Side-chain changes in a minibinder against a bacterial Dabb family protein

Target, a bacterial Dabb family protein: MNRRSFFPALAGLLGAAGAVSTVRAQAPAAAGAGPIVLYCDLAVDPAREQEMLQAFRTVFKPTAQRHKGYIDLKMLKLRTVLQGGPKPPPGVNYRFQLTYENEDLRQNWVKSDDHQRVWPLIENTVLNKDYIVLLTDSV

Starting binder, 67 residues: DFYRRQRARFRRLARERREATGNEGETDEELEAKLEKAMSDFKEVAAGMEDPERLQAVANLFARLFQ

In silico complex, binder last:
């Protein structure tokens, strides 16, 4: 196994989607339009769980809170699966839940120097960097 | 000072890991580049922090990048 100590986050794939508009009409008000919510289902290495939580609480969340468009960020520990056929993907124990005003502003956060600096502190604790990432609209 | 001590600590950890993992081909130049980046990132994250315990906790998080 050979690899550099830093892999780009899968969220770095956002460059393909993320054209930044310099001038733009304000989006029309959408009925029931809420903010967006991004979910990452993470398989944090159990041996590094406290490291992940420390990085989240002391560095990542305070950094994210300063960026335009931020609404809320939670790290949710899976307690149990109450219903559903297949179990969660093997080893998933946390859901990272980020609420943002809109996708353009979330893209700016993901591309920021701050995000590039601090996301590896969490992602390097994850056993499989090909984790599920979901982008959802609040309705 | 505090940052000079953390830089020395990070360098020591990086060299220990390179020795322990054998020769994946990290040169001294590559090690120093990673160290300079990590110190730059650490200083940016720590900017404006005055609480010594918080600063040490953040330093410990960045040290993990070399372990």

The site was mostly helical and met the binder's second and third helices. From helix 2, binder D41, E44 and V45 lay against target R117, with V45 also reaching target V59. From helix 3, binder V58 met target V59, binder L61 met target Q54 and A55, and binder F62 and L65 shared target L121. Binder R64 paired with target E51, close to R48 in a target loop.

All structures and changes in binding described here were computed, not measured. Each trial was made from, and compared with, the best design up to that point, called the reference. Changed positions always belong to the binder.

Trial 1. The change was E to F at position 44, in helix 2, where the glutamate rested against target R117. Predicted affinity was far lower than that of the reference. The variant could not be placed reliably on the target, so its contacts were unknown. An acidic side chain probably suited the neighbouring arginine better than a bulky, uncharged ring.

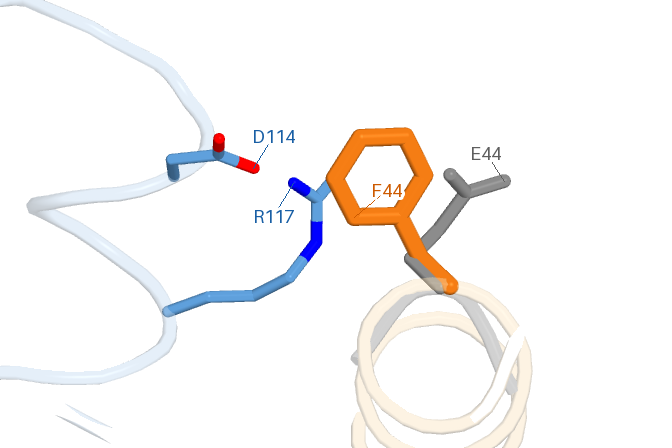
E to F at position 44, overlaid on the reference pose near target D114 and R117, with the old side chain gray, the new one orange and target residues blue. Each close-up shows one of several predicted models, with close polar atoms joined by dashes; only those that persist from model to model count as bonds in the text.

Trial 2. L to Y at position 61 replaced a helix 3 leucine that lay against target Q54 and A55. With this change, the binder was predicted to bind much more loosely. No dependable bound structure emerged. Alanine lets a partner helix approach closely, which may have left too little room for an aromatic ring.

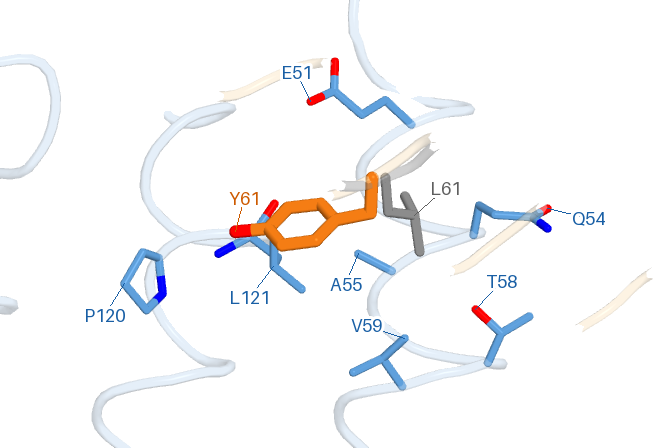
L to Y at position 61, overlaid on the reference pose, with target residues including Q54, A55 and L121.

Trial 3. M to H at position 49 altered a loop residue that only grazed target T58. According to the model, this probably impaired recognition severely. The binder's placement became uncertain, and so slight an original contact did not explain so large a loss.

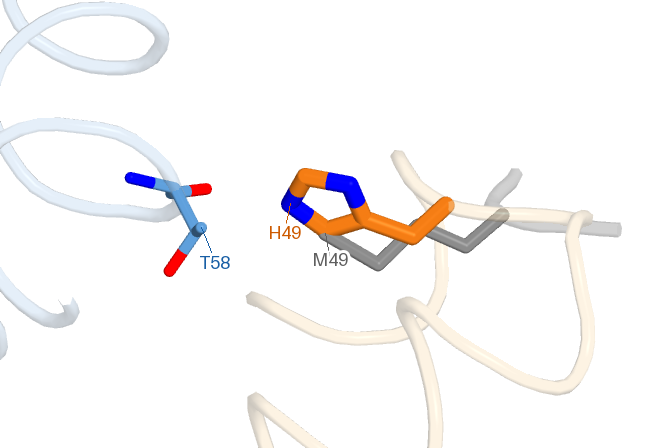
M to H at position 49, overlaid on the reference pose beside target T58.

Trial 4. L to F at position 61 again replaced the leucine facing target Q54 and A55. The variant was expected to show far weaker binding than the reference. It had no well-defined position on the target. Because phenylalanine lacks the hydroxyl of tyrosine yet also fared badly, the size and shape of the ring were the likelier problem in both.

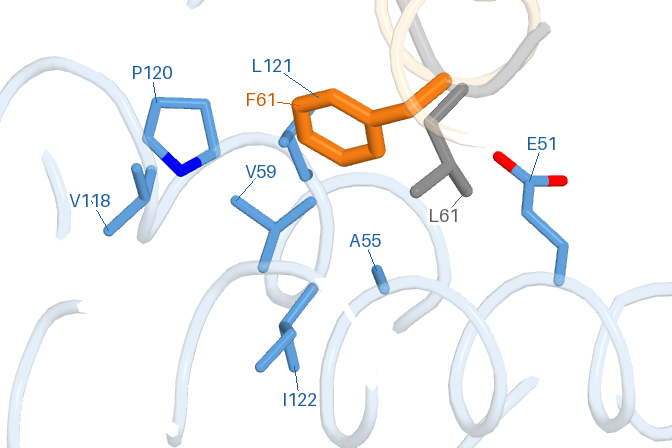
L to F at position 61, overlaid on the reference pose, with target residues including A55, V59 and L121.

Trial 5. R to S at position 64 removed a helix 3 arginine that lay along target E51 and formed a salt bridge with it, despite the like charge of target R48 nearby. In the prediction, the change seemed to hurt greatly. New contacts could not be assigned. Serine is short and neutral, and losing the bridge probably outweighed any relief from repulsion.

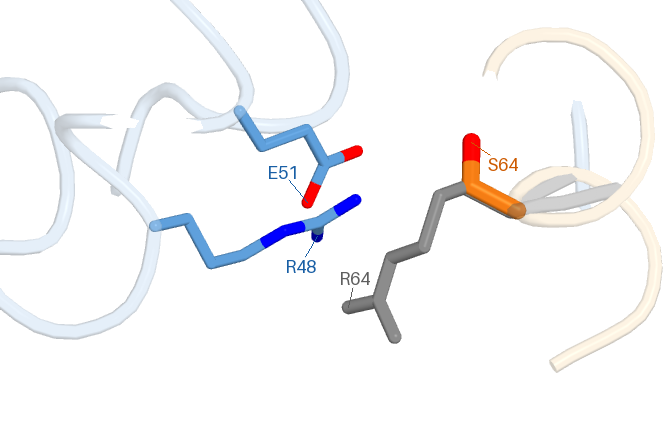
R to S at position 64, overlaid on the reference pose with target R48 and E51.

Trial 6. L to V at position 65 shortened a helix 3 side chain that touched target L121. Afterwards, the binder was predicted to hold the target far more loosely. The complex was too uncertain to interpret. Valine may have fallen short of the target leucine, and its branching next to the backbone also suits a helix less well.

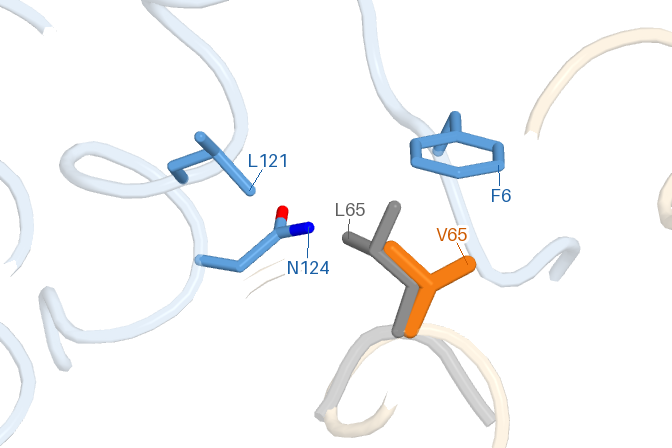
L to V at position 65, overlaid on the reference pose with target F6, L121 and N124.

Trial 7. R to F at position 54 replaced a helix 3 arginine that just brushed target T58. Computed affinity fell far below that of the reference. No trustworthy binding arrangement was found. The faint original contact explained little, although a rigid ring may have been hard to accommodate there.

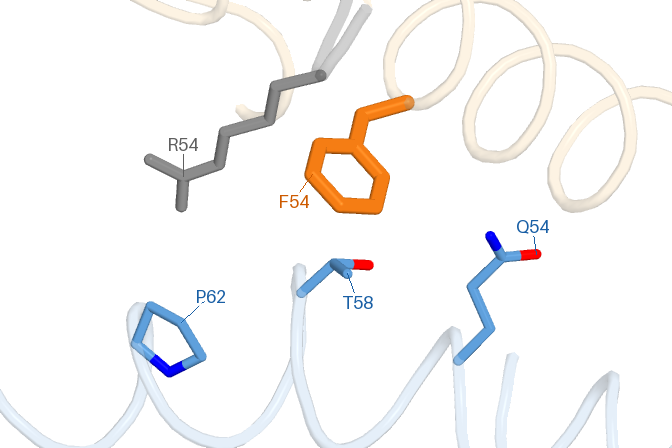
R to F at position 54, with target Q54, T58 and P62.

Trial 8. R to M at position 54 exchanged the same arginine, in marginal contact with target T58, for a flexible, uncharged side chain. With this change, the binder was predicted to bind much more tightly, and the variant became the reference. Binder M54 made no persistent target contact in this structure, but binder L61 now also touched target E51. Given the phenylalanine result, removing the charge was not sufficient; a slender, adaptable nonpolar chain may have let the helix settle better.

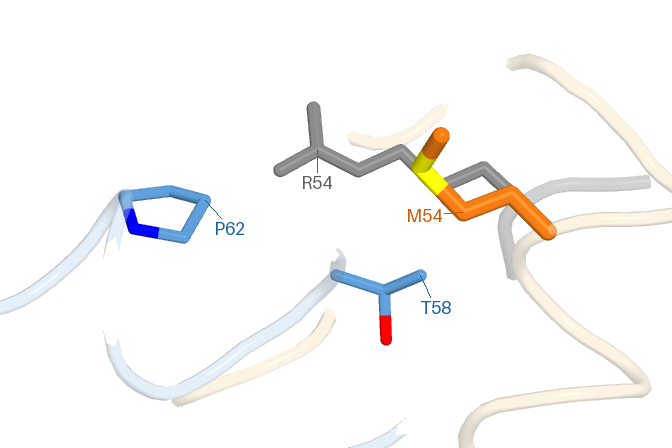
R to M at position 54, with target T58 and P62.

Trial 9. D to N at position 41 neutralized a helix 2 aspartate that rested on target R117 and formed a salt bridge with it. According to the model, this probably enhanced recognition, and the variant, carrying N41 and M54, became the reference. The asparagine stayed against target R117 and hydrogen-bonded to it, suggesting that a neutral polar partner was enough. Binder L61 lost its contact with target E51, so that contact was apparently dispensable.

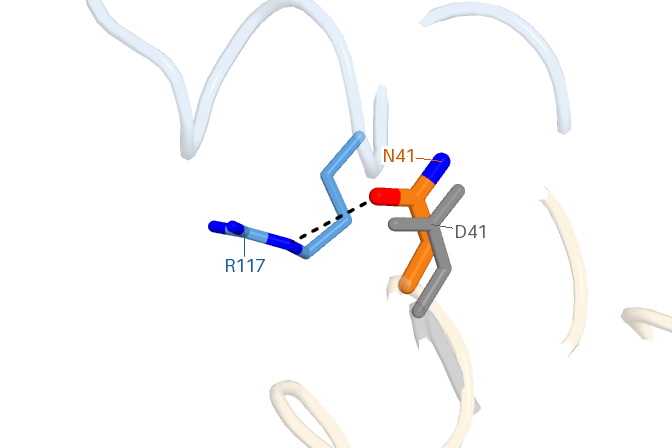
D to N at position 41, with target R117.

Trial 10. V to R at position 45 replaced a helix 2 valine nestled against target V59 and R117. The variant was expected to bind far more weakly than the reference. Its contacts could not be established. A long, positive side chain probably crowded this compact nonpolar contact and repelled the target arginine.

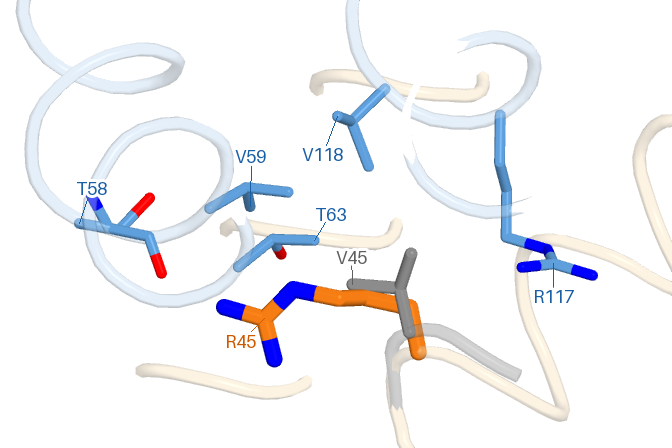
V to R at position 45, overlaid on the reference pose, with target residues including V59, R117 and V118.

Trial 11. D to S at position 1 altered the binder's first residue, which had no lasting contact with the target. The change seemed to do little to predicted binding and was not kept. Serine likewise made no regular contact, consistent with a chain end outside the interface.

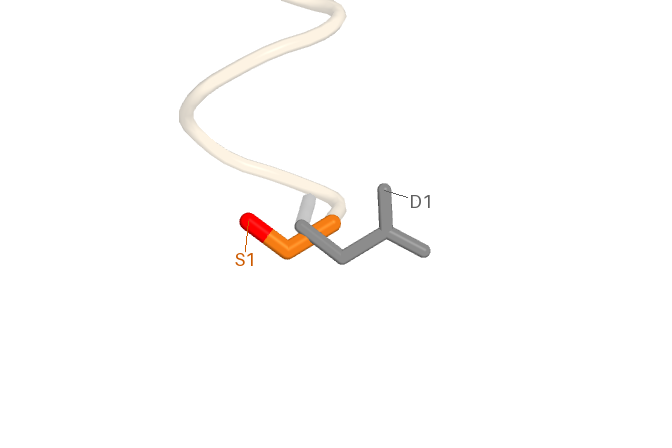
D to S at position 1, with no target residue near enough to draw.

Trial 12. R to G at position 64 removed the whole side chain that bridged to target E51 near target R48. Afterwards, modelled binding was far looser. No reliable complex was obtained. As with serine, loss of the salt bridge was a likely cause, and glycine may also have destabilized helix 3.

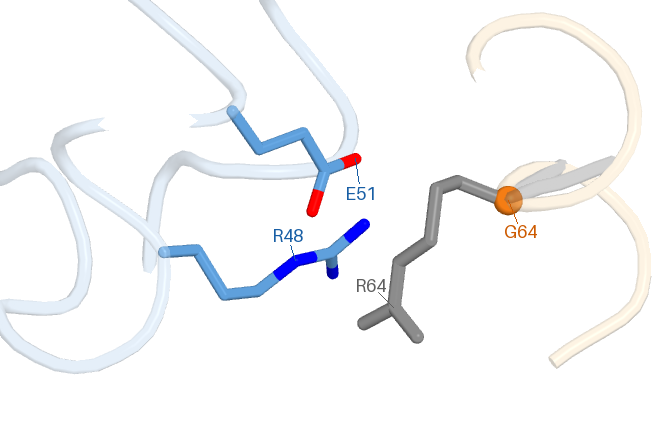
R to G at position 64, overlaid on the reference pose with target R48 and E51.

Trial 13. R to W at position 64 put a large aromatic group in place of the arginine paired with target E51. Predicted affinity was much lower than that of the reference. The bound arrangement was again uncertain. With serine, glycine and tryptophan all faring poorly, bulk alone seemed unable to replace the reach and positive charge of arginine.

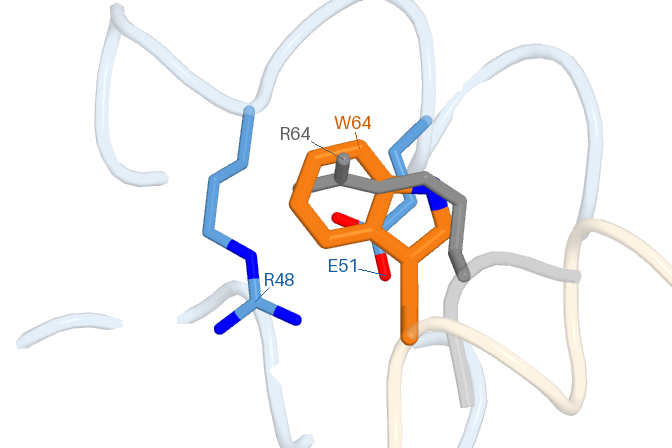
R to W at position 64, with target R48 and E51.

Trial 14. R to D at position 4 reversed the charge of a helix 1 residue that did not consistently touch the target. With this change, the binder was predicted to bind about as before, and the reference was retained. The aspartate did not engage the target either, so its charge was probably too remote to matter.

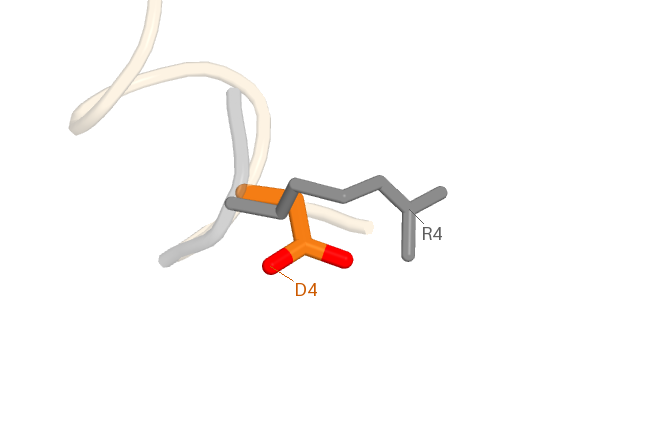
R to D at position 4, with no target residue within drawing range.

Trial 15. K to L at position 37 replaced a helix 2 lysine that had no stable target partner. According to the model, this probably impaired recognition greatly. The variant could not be positioned with confidence, and the contacts offered no explanation. An effect on the binder's own fold was possible but was not shown.

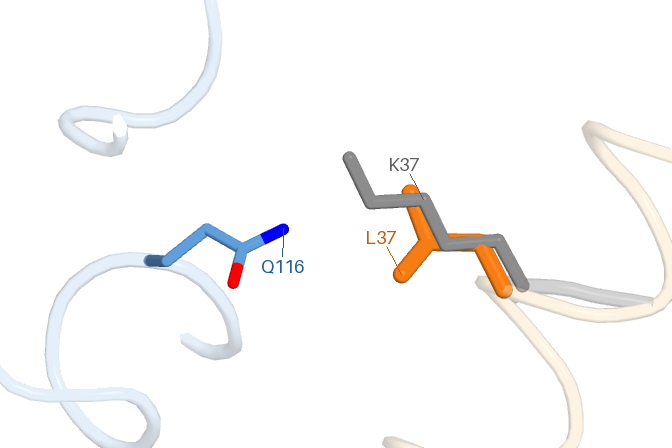
K to L at position 37, overlaid on the reference pose near target Q116.

Trial 16. Y to F at position 3 removed the hydroxyl from a helix 1 tyrosine with no sustained target contact. The variant was expected to bind on par with the reference and was not carried forward. Phenylalanine also stayed clear of the target, and the hydroxyl appeared to matter little.

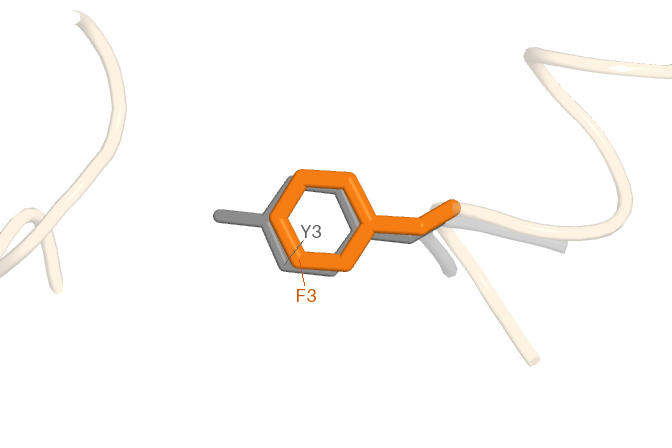
Y to F at position 3, with no target residue close enough to show.

Trial 17. A to E at position 47 added a charge in the loop between helices 2 and 3, where alanine made no regular target contact. Afterwards, predicted binding was much as before, and the reference stood. The glutamate found no steady target partner and presumably faced solvent.

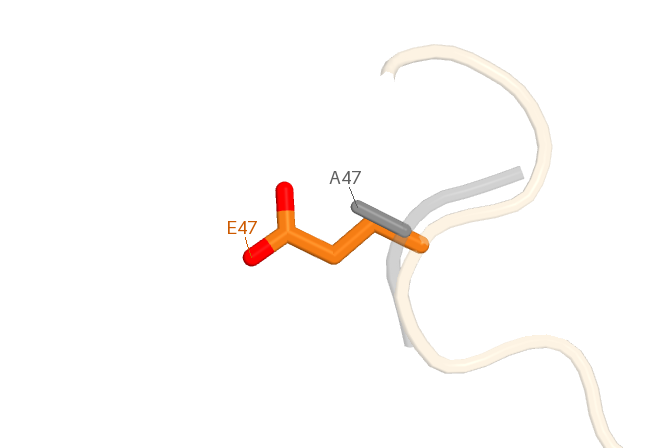
A to E at position 47, with no target residue near enough to appear.

The best design overall was that of trial 9, which combined R to M at position 54 with D to N at position 41: DFYRRQRARFRRLARERREATGNEGETDEELEAKLEKAMSNFKEVAAGMEDPEMLQAVANLFARLFQ

Its predicted binding was far better than that of the starting binder, and its interface was modelled with confidence. In the final complex, binder M54 rested on target T58, a contact that had not been steady in trial 8, and binder L65 touched target P120 and N124 as well as L121.

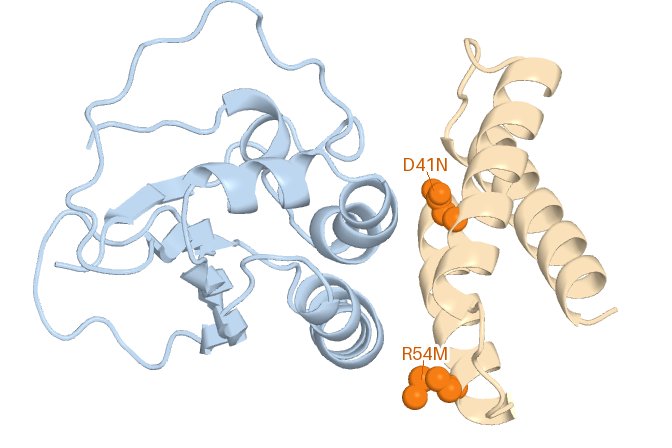
The whole final complex, with the target pale blue, the binder pale orange and the changed side chains, N41 and M54, as orange spheres.

The predictions favored a closely fitted, largely nonpolar interface flanked by polar partners. In the nonpolar part, binder V45 and V58 covered target V59, binder F62 and L65 covered target L121, and binder L61 lay on target Q54 and A55. Leucine was preferred to aromatic rings at position 61 and to valine at 65, and valine to arginine at 45; positions 58 and 62 were not varied. On the flanks, target R117 was best served by a neutral hydrogen-bonding amide at binder position 41 and a glutamate at 44, and target E51 by an arginine at 64. Near target T58, methionine was favored at binder positions 49 and 54.

The predictions argued against the aromatic residues tried at binder positions 44, 49, 54, 61 and 64, and against giving up the salt bridge to target E51. They also disfavored leucine in place of binder K37, so the absence of a target contact did not guarantee that a position was free to vary.